Target, a cupin domain: MAQAKATRLIDDARVLVTRFDFGPGDETGHHVHALPYVIVPLTDGLLRIADDTGTISETALQMGVPYSRPAGVSHNVINGADAPLSFMEIEIKT

Starting antibody Fv, numbered sequentially along each chain: VH: QVQLVQSGAEVKKPGASVKVSCKAFGYDFTYSTIHWVRQAPGQGLEWVGWIVPYIGKTRYAQKFQGRVTMTRDTSISTAYMELSRLRSDDTAVYYCARGEFGRNNVLESWGQGTMVTVSS VL: DIQMTQSPSSVSASVGDRVTIACQASQYIYSNLNWYQQRPGKAPQLLIYAASNLQSGVPSRFSGSGSGTDFTLTINSLQPEDFATYYCQQGFGSSSTFGGGTKLEIK

Folding the sequences together gives this model.
């Protein structure tokens, strides 16, 4: 179990794009999103997500099937599966 | 160059409220979180909370729940912290700080601080 | 909340000395530990983020190390401007917390 690897890929006038790579059980640590964002899964997988209250939820990732989240989301994101997991995080500067 | 400029010193009586402002320069105000941190004379740093300027969502340290309100006005790139029912132990310098772009829990840029003195 | 225990609370040293400051977290925080310098009468300034990354503009005599629960700030060859108070801060939990500070005084 380690901290997820974050790699900054794009930082321009419109977007901030970061690739996240998780080994099994890896976690991001608690963070808050200043901007709205899109997640683009690079693998299938399962996220375990702890919110500000400590409540855990699970989100299935399907490779290539994106979803979006609003600014202000505050959570810790954990790889809940036994396999490596990756996604792109695209934060929108508007 | 990123700069956070805070309102001037305040002297208040116990039971009153204070509202401190923090105006941001040199970046788009809505791209980063704003944190508030206080420091009583001769003491260490104490986190008060954060606000997400994009939507106005806040989170406060448990100690301040019910007494602190953080707001912002994006049209003038300004964050506010209001602390109510002041006590003498609220005497402190109150700082605003910008969370690092992309790492909002790293406090990259700090305002100059606002001294709030609470005395009878 | 994650408690940060910082030691020593103060240290006296001379220009040219090497000083180490320790910070211990009450739980595992990986490398999510930041260091700040506060000169008398001034706002804190970020020195090191993510345990070991030197903030832009910070002199190379400053370094950070550690992971998990135990972290160290090292200042090699102290300069007169380094006499200040130093704070660690964890950025891992949902609430941020600071260590109690280490005051570095001229001997």
């Amino acid at each position: 179990m380690a901290q997820a690897k974050a790699t900054r890929l794009i930082d321009d006038a419109r977007v901030l794009v970061t690739r996240f790579d998780f080994g099994p059980g890896d976690e991001t640590g608690h963070h808050v999103h200043a901007l709205p964002y899109v997640i683009v899964p690079l693998t299938d997988g399962l996220l375990r997500i702890a919110d500000d209250t400590g409540t855990i939820s699970e989100t299935a990732l399907q490779m290539g099937v994106p979803y979006s989240r609003p600014a202000g989301v505050s959570h810790n994101v954990i790889n809940g599966a036994d396999a490596p997991l990756s996604f792109m995080e695209i934060e929108i500067k508007t | 160059q990123v700069q956070l400029v805070q309102s001037g010193a305040e002297v208040k009586k116990p039971g009153a409220s204070v509202k401190v402002s923090c105006k941001a320069f040199g970046y788009d105000f809505t791209y980063s979180t704003i944190h508030w941190v206080r420091q009583a004379p001769g003491q260490g740093l104490e986190w008060v909370g954060w606000i997400v300027p994009y939507i106005g969502k806040t989170r406060y340290a448990q100690k301040f729940q019910g007494r602190v309100t953080m707001t912002r006005d994006t049209s003038i790139s300004t964050a506010y912290m209001e602390l109510s029912r002041l006590r003498s132990d609220d005497t402190a310098v109150y700082y605003c700080a910008r969370g690092e772009f992309g790492r909002n829990n790293v406090l990259e840029s700090w305002g100059q601080g606002t001294m709030v003195t609470v005395s009878s | 909340d994650i408690q940060m225990t910082q030691s020593p609370s103060s240290v006296s040293a001379s220009v040219g000395d090497r000083v180490t400051i320790a910070c211990q977290a009450s739980q595992y925080i990986y490398s999510n530990l930041n260091w700040y310098q506060q000169r008398p009468g001034k706002a804190p300034q970020l020195l090191i983020y993510a345990a070991s990354n030197l903030q832009s503009g910070v002199p190379s005599r400053f370094s950070g190390s550690g992971s998990g629960t135990d972290f160290t700030l090292t200042i090699n060859s102290l300069q007169p401007e380094d006499f200040a108070t130093y704070y660690c801060q964890q950025g891992f939990g949902s609430s941020s917390t600071f260590g109690g500070g280490t005051k570095l005084e001229i001997k």

All structures and outcomes here are predictions from modelling, not measurements.

## Trial 1

True or false: VH W50S with VL F92L weakens predicted binding.

Result: True, greatly. VH Trp50 originally rests against target Val32 and Ser74, while VL Phe92 lies against target Glu27 and Gly29. Losing aromatic surface may be the cost, but the variant cannot be placed reliably, and neither substitution is tested alone.

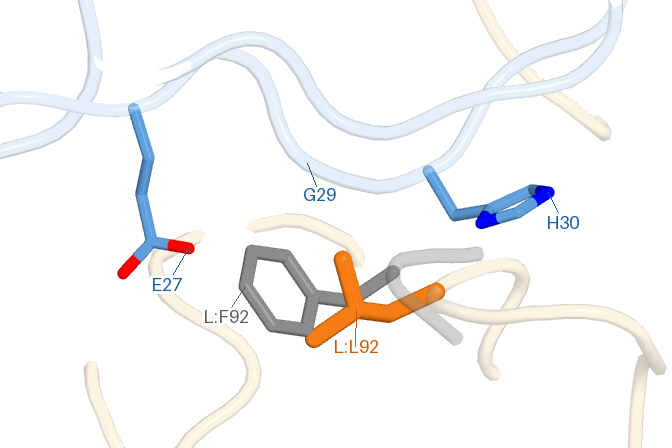
VL F92L, overlaid on the earlier pose, with the old side chain gray, the new one orange, and target Glu27, Gly29 and His30 blue. Dashes in these pictures mark polar contacts in a single prediction; the discussion ignores those that don't recur across predictions.

## Trial 2

By your estimate, does VL G93Y strengthen, weaken or preserve binding?

Result: It sharply weakens predicted binding. Gly93 only grazes target His30, and the tyrosine variant finds no dependable pose. The loop may lack room for a ring or need glycine's flexibility.

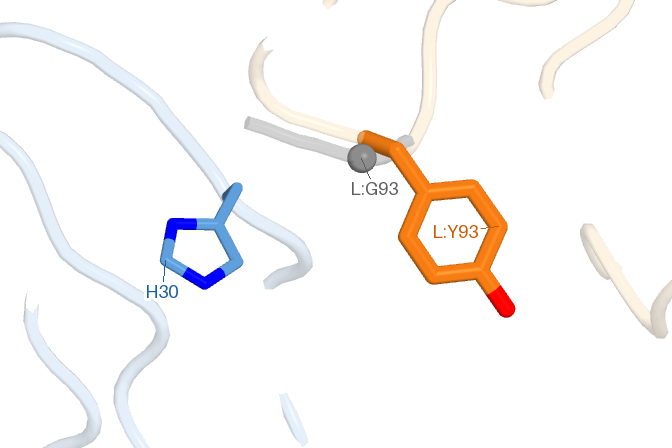
VL G93Y beside target His30.

## Trial 3

Would VH G102H with VH R103Y make the binder better?

Result: Probably, yes, and both enter the baseline, the best design so far. Gly102 skims target Arg8 and Leu16, whereas His102 hydrogen-bonds to target Arg8, Glu89 and Glu91. Neither residue at VH 103 makes steady contact here, and VH Phe101 loses target Leu16. Histidine, both a donor and an acceptor, plausibly suits this charged patch, though the gain belongs to the pair.

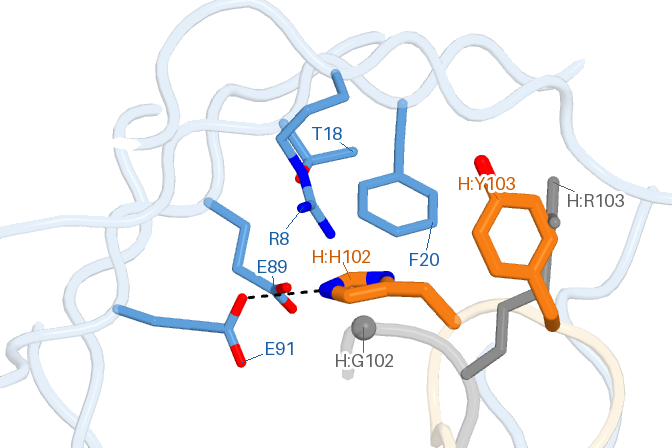
VH G102H and R103Y near target Arg8, Glu89 and Glu91, with the old binder overlaid on the new pose.

## Trial 4

How does binding shift, if at all, with VL S94M?

Result: Predicted binding shifts far downward. Serine sits against target His30; methionine keeps that contact and reaches target Asp52. A long, greasy side chain may be a poor neighbour for that carboxylate.

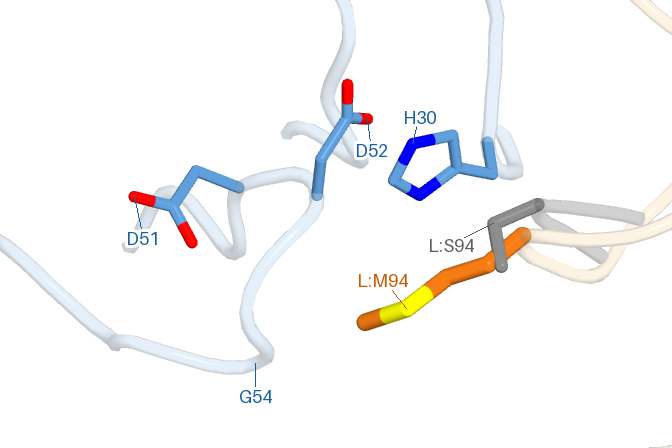
VL S94M near target His30 and Asp52.

## Trial 5

True or false: VH I55V weakens predicted binding.

Result: False. Predicted binding strengthens, and Val55 joins the baseline. Both isoleucine and the one-carbon-smaller valine touch target Ala71, so the contacts do not explain the gain.

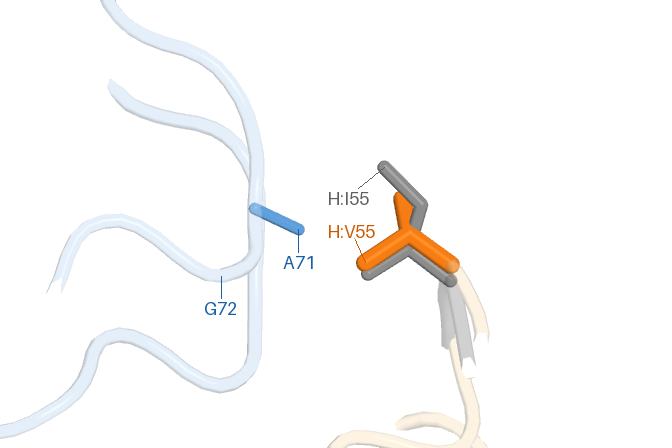
VH I55V beside target Ala71 and Gly72.

## Trial 6

Would you expect VL S31N with VL F92Y to strengthen, weaken or preserve binding?

Result: Weaken it, by this prediction. VL 31 brushes target Gln3 either way. Tyr92 keeps phenylalanine's contacts with target Glu27, Gly29 and His30 and adds a hydrogen bond to Glu27. The contacts leave the loss unexplained, though a new bond need not repay the cost of displacing water.

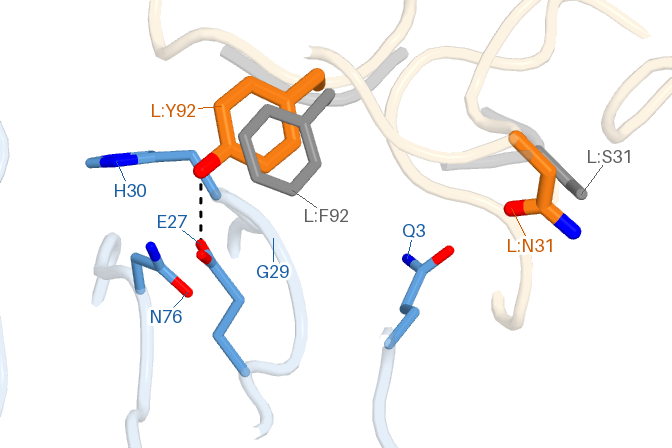
VL F92Y and S31N near target Gln3, Glu27, Gly29 and His30.

## Trial 7

Would VL G93N with VL S94R improve the binder?

Result: Probably not; it looks worse. Asn93, like glycine, hardly meets target His30. Arg94 retains serine's His30 contact, reaches target Asp52 and hydrogen-bonds to its backbone, while VH Lys57 gains a salt bridge to Asp52. Despite these additions, the loop seems to prefer its small residues.

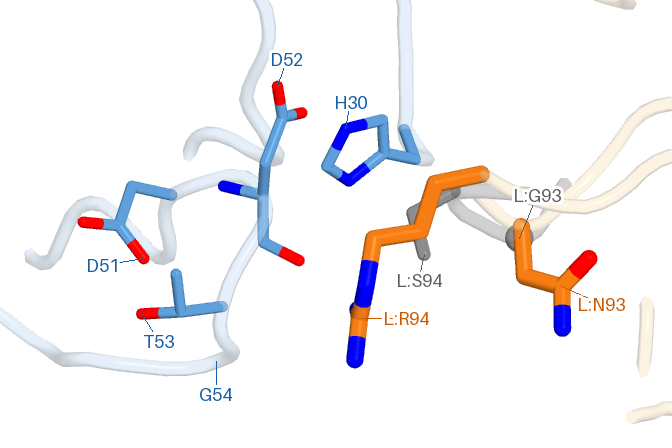
VL S94R and G93N near target His30 and Asp52.

## Trial 8

How, if at all, does binding move with VL S31L and VL S94H?

Result: Downward, in the model. Leu31 remains as marginal to target Gln3 as serine. His94 keeps target His30 and adds packing and a hydrogen bond to the backbone at target Asp52. Bulk at VL 94 is again a suspect, although Leu31 could contribute.

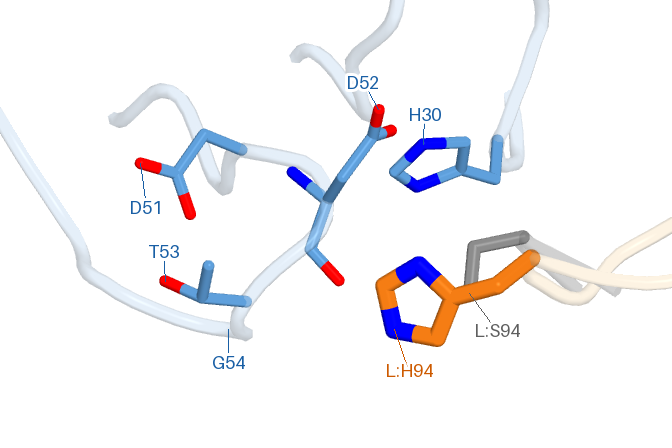
VL S94H near target His30 and Asp52.

## Trial 9

True or false: VH R59H with VL S94D lowers predicted affinity.

Result: True. Arg59 forms a salt bridge with target Asp52, whereas His59 has no lasting contact. Asp94, like serine, touches target His30. VH Lys57 picks up a bridge to Asp52, but this may not offset losing arginine and adding negative charge nearby.

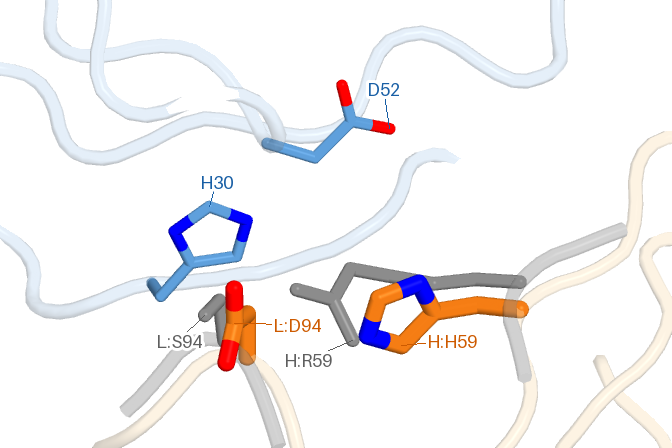
VL S94D and VH R59H near target His30 and Asp52.

## Trial 10

What is your estimate for VL Y30H with VL F92S: stronger, weaker or preserved binding?

Result: Weaker, as computed. VL His30 keeps tyrosine's packing and hydrogen bond with target Glu27 but loses target Ala2 and Gln3. Ser92 gives up packing against target Glu27 and Gly29, plus the backbone hydrogen bond to target His30. VL Ser94 newly touches target Asp52, apparently too little compensation.

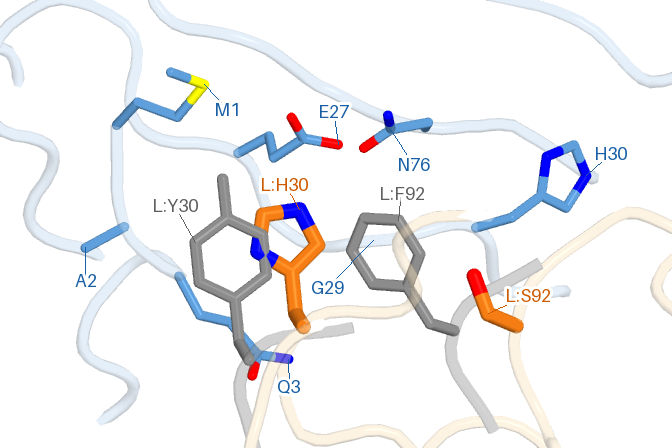
VL Y30H and F92S near target Ala2, Gln3, Glu27, Gly29 and His30.

## Trial 11

Would VH S32Y with VH V106D make a better binder?

Result: Probably, yes, and both are carried forward. VH 32 only grazes target Ala34 before and after, VH 106 has no steady contact either way, and VH Phe101 loses a contact with target Glu91. These contacts offer no explanation; an effect on loop shape is possible.

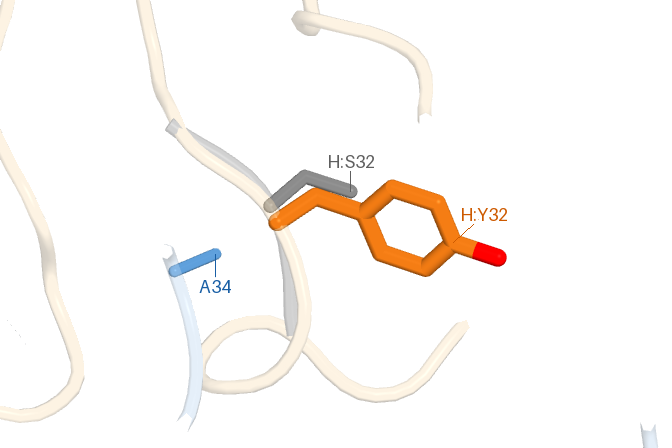
VH S32Y beside target Ala34.

## Trial 12

Can you tell how binding shifts, if at all, with VH F101R?

Result: Predicted binding hardly shifts, so the baseline stands. Phe101 here touches target Leu16 and Leu35, and its backbone hydrogen-bonds to target Arg8. Arginine keeps only Leu16 and brings its positive charge near target Lys93. That tolerance suggests the ring is dispensable.

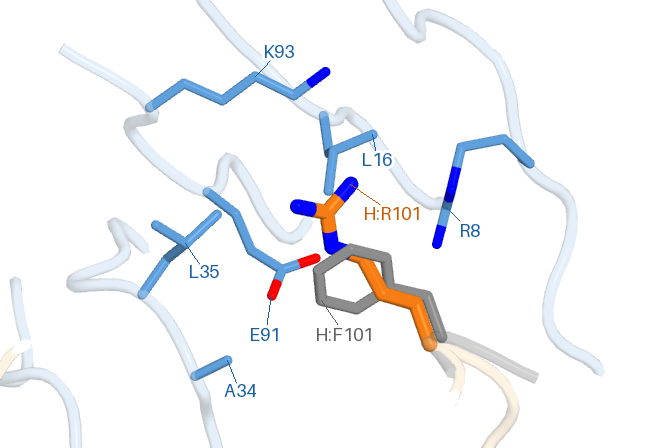
VH F101R near target Arg8, Leu16, Leu35 and Lys93.

## Trial 13

True or false: VH F101N makes predicted binding weaker.

Result: False. Modelled binding grows stronger, and Asn101 enters the baseline. It loses target Leu35 but keeps Leu16 and the backbone bond to Arg8. Unlike arginine, it puts no positive charge near target Lys93, which may help, though the contacts do not show why it beats phenylalanine.

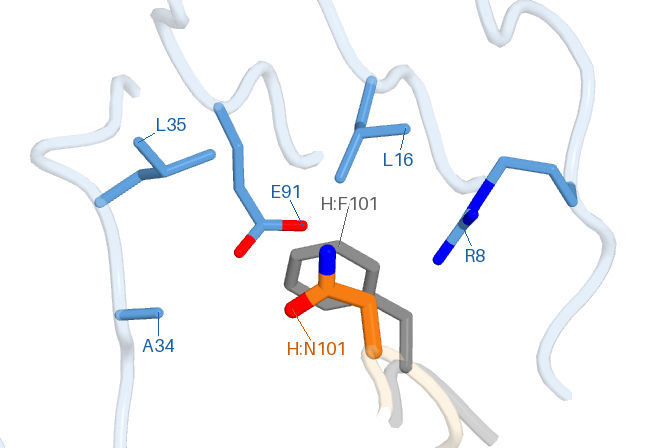
VH F101N near target Arg8, Leu16 and Leu35.

## Trial 14

Do you estimate that VH V52L strengthens, weakens or preserves binding?

Result: It weakens predicted binding severely. Valine nestles against target Ala34 and Gly72, while the leucine variant yields no trustworthy pose. Such small target residues let the binder approach closely, perhaps leaving no room for a longer side chain.

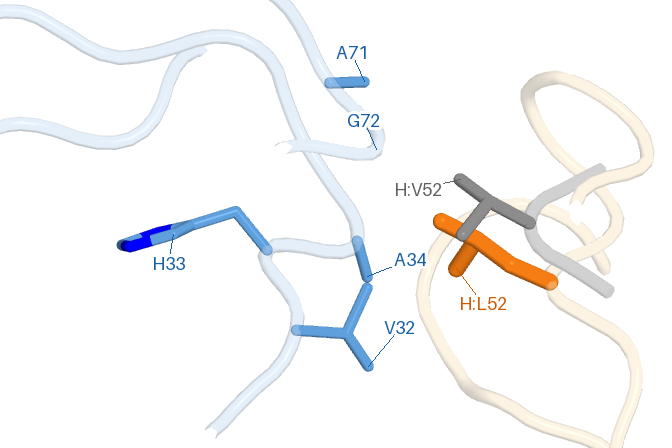
VH V52L near target Ala34 and Gly72.

## Trial 15

Would VL Y30R improve on the baseline?

Result: Probably not; it looks worse. Arginine keeps target Ala2, Gln3 and Glu27, exchanging tyrosine's hydrogen bond to Glu27 for a salt bridge. It also touches target Met1 and bonds to the Gly25 backbone, while VH Tyr103 gains target Thr28. A rigid ring may suit this surface better than a flexible, charged chain.

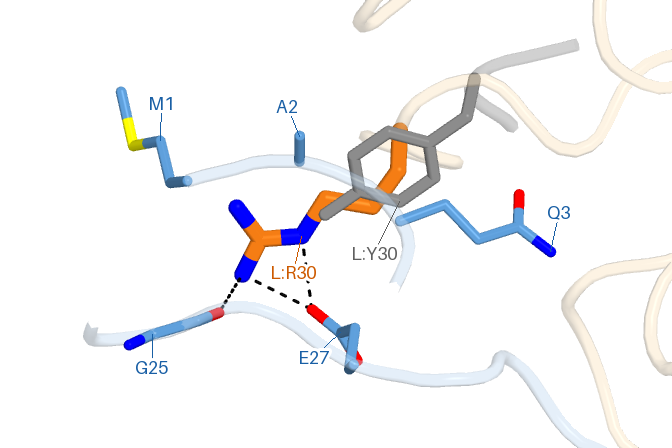
VL Y30R near target Met1, Ala2, Gln3, Gly25 and Glu27.

## Trial 16

Which way, if any, does VH W50V shift binding?

Result: Steeply downward, by prediction. Tryptophan spans target Val32 and Ser74, whereas valine makes no sustained contact. Hydrophobicity alone seems insufficient without the reach of the broad indole ring.

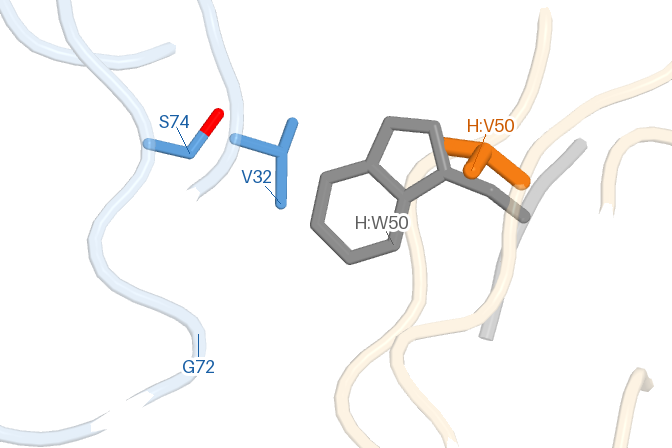
VH W50V near target Val32 and Ser74.

## Trial 17

True or false: VH Y103T with VL Y30W weakens predicted binding.

Result: True, by a wide margin. In the current baseline, Tyr103 lies against target Phe20 and His31 and hydrogen-bonds to Glu89; threonine keeps only the packing. VL Trp30 retains tyrosine's packing and adds target Met1 but loses the hydrogen bond to Glu27. Each substitution removes a bond to a carboxylate, and either or both may be responsible.

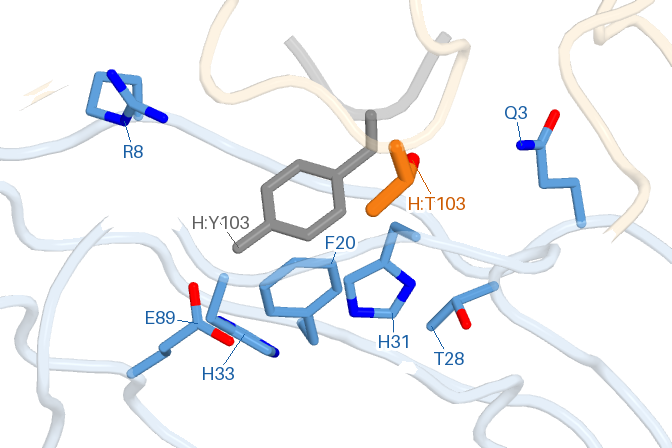
VH Y103T near target Phe20, His31 and Glu89.

## The design and its interface

The best design carries VH S32Y, I55V, F101N, G102H, R103Y and V106D, with VL unchanged, and is predicted to bind far better than the start.

Its sequence: VH: QVQLVQSGAEVKKPGASVKVSCKAFGYDFTYYTIHWVRQAPGQGLEWVGWIVPYVGKTRYAQKFQGRVTMTRDTSISTAYMELSRLRSDDTAVYYCARGENHYNNDLESWGQGTMVTVSS VL: DIQMTQSPSSVSASVGDRVTIACQASQYIYSNLNWYQQRPGKAPQLLIYAASNLQSGVPSRFSGSGSGTDFTLTINSLQPEDFATYYCQQGFGSSSTFGGGTKLEIK

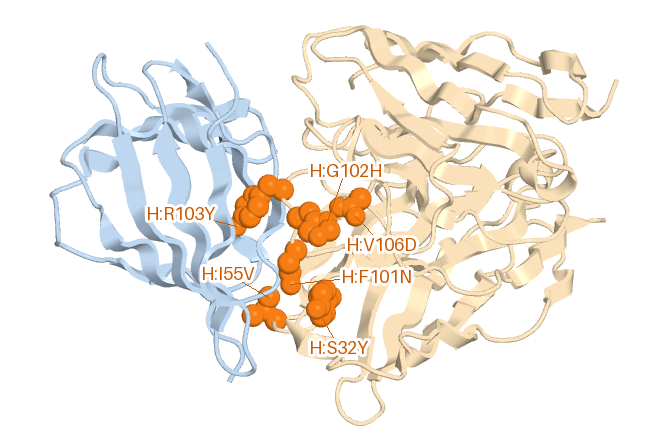
The whole complex, with the target pale blue, the binder pale orange and the substituted side chains as orange spheres.

The predictions favor a broad aromatic at VH 50 over target Val32 and Ser74, compact valines at VH 52 and 55 against target Ala34, Gly72 and Ala71, and probably VH Arg59 opposite target Asp52. VH Tyr31 and Tyr54 cover target Leu35 but remain untested.

In CDR-H3, they favor neutral, polar Asn101 beside target Arg8 and Leu16, followed by the His102 and Tyr103 pair. In the final model it is Tyr103, rather than His102, that bonds to target Glu89. VH Tyr32 and Asp106 help together, for unclear reasons. In VL, the preference is for Tyr30 and Phe92 around target Glu27, with small Gly93 and Ser94 beside target His30.

The models argue against shrinking VH Trp50, lengthening VH Val52, replacing VL Tyr30 or enlarging VL 93 and 94, even where a substitution adds contacts.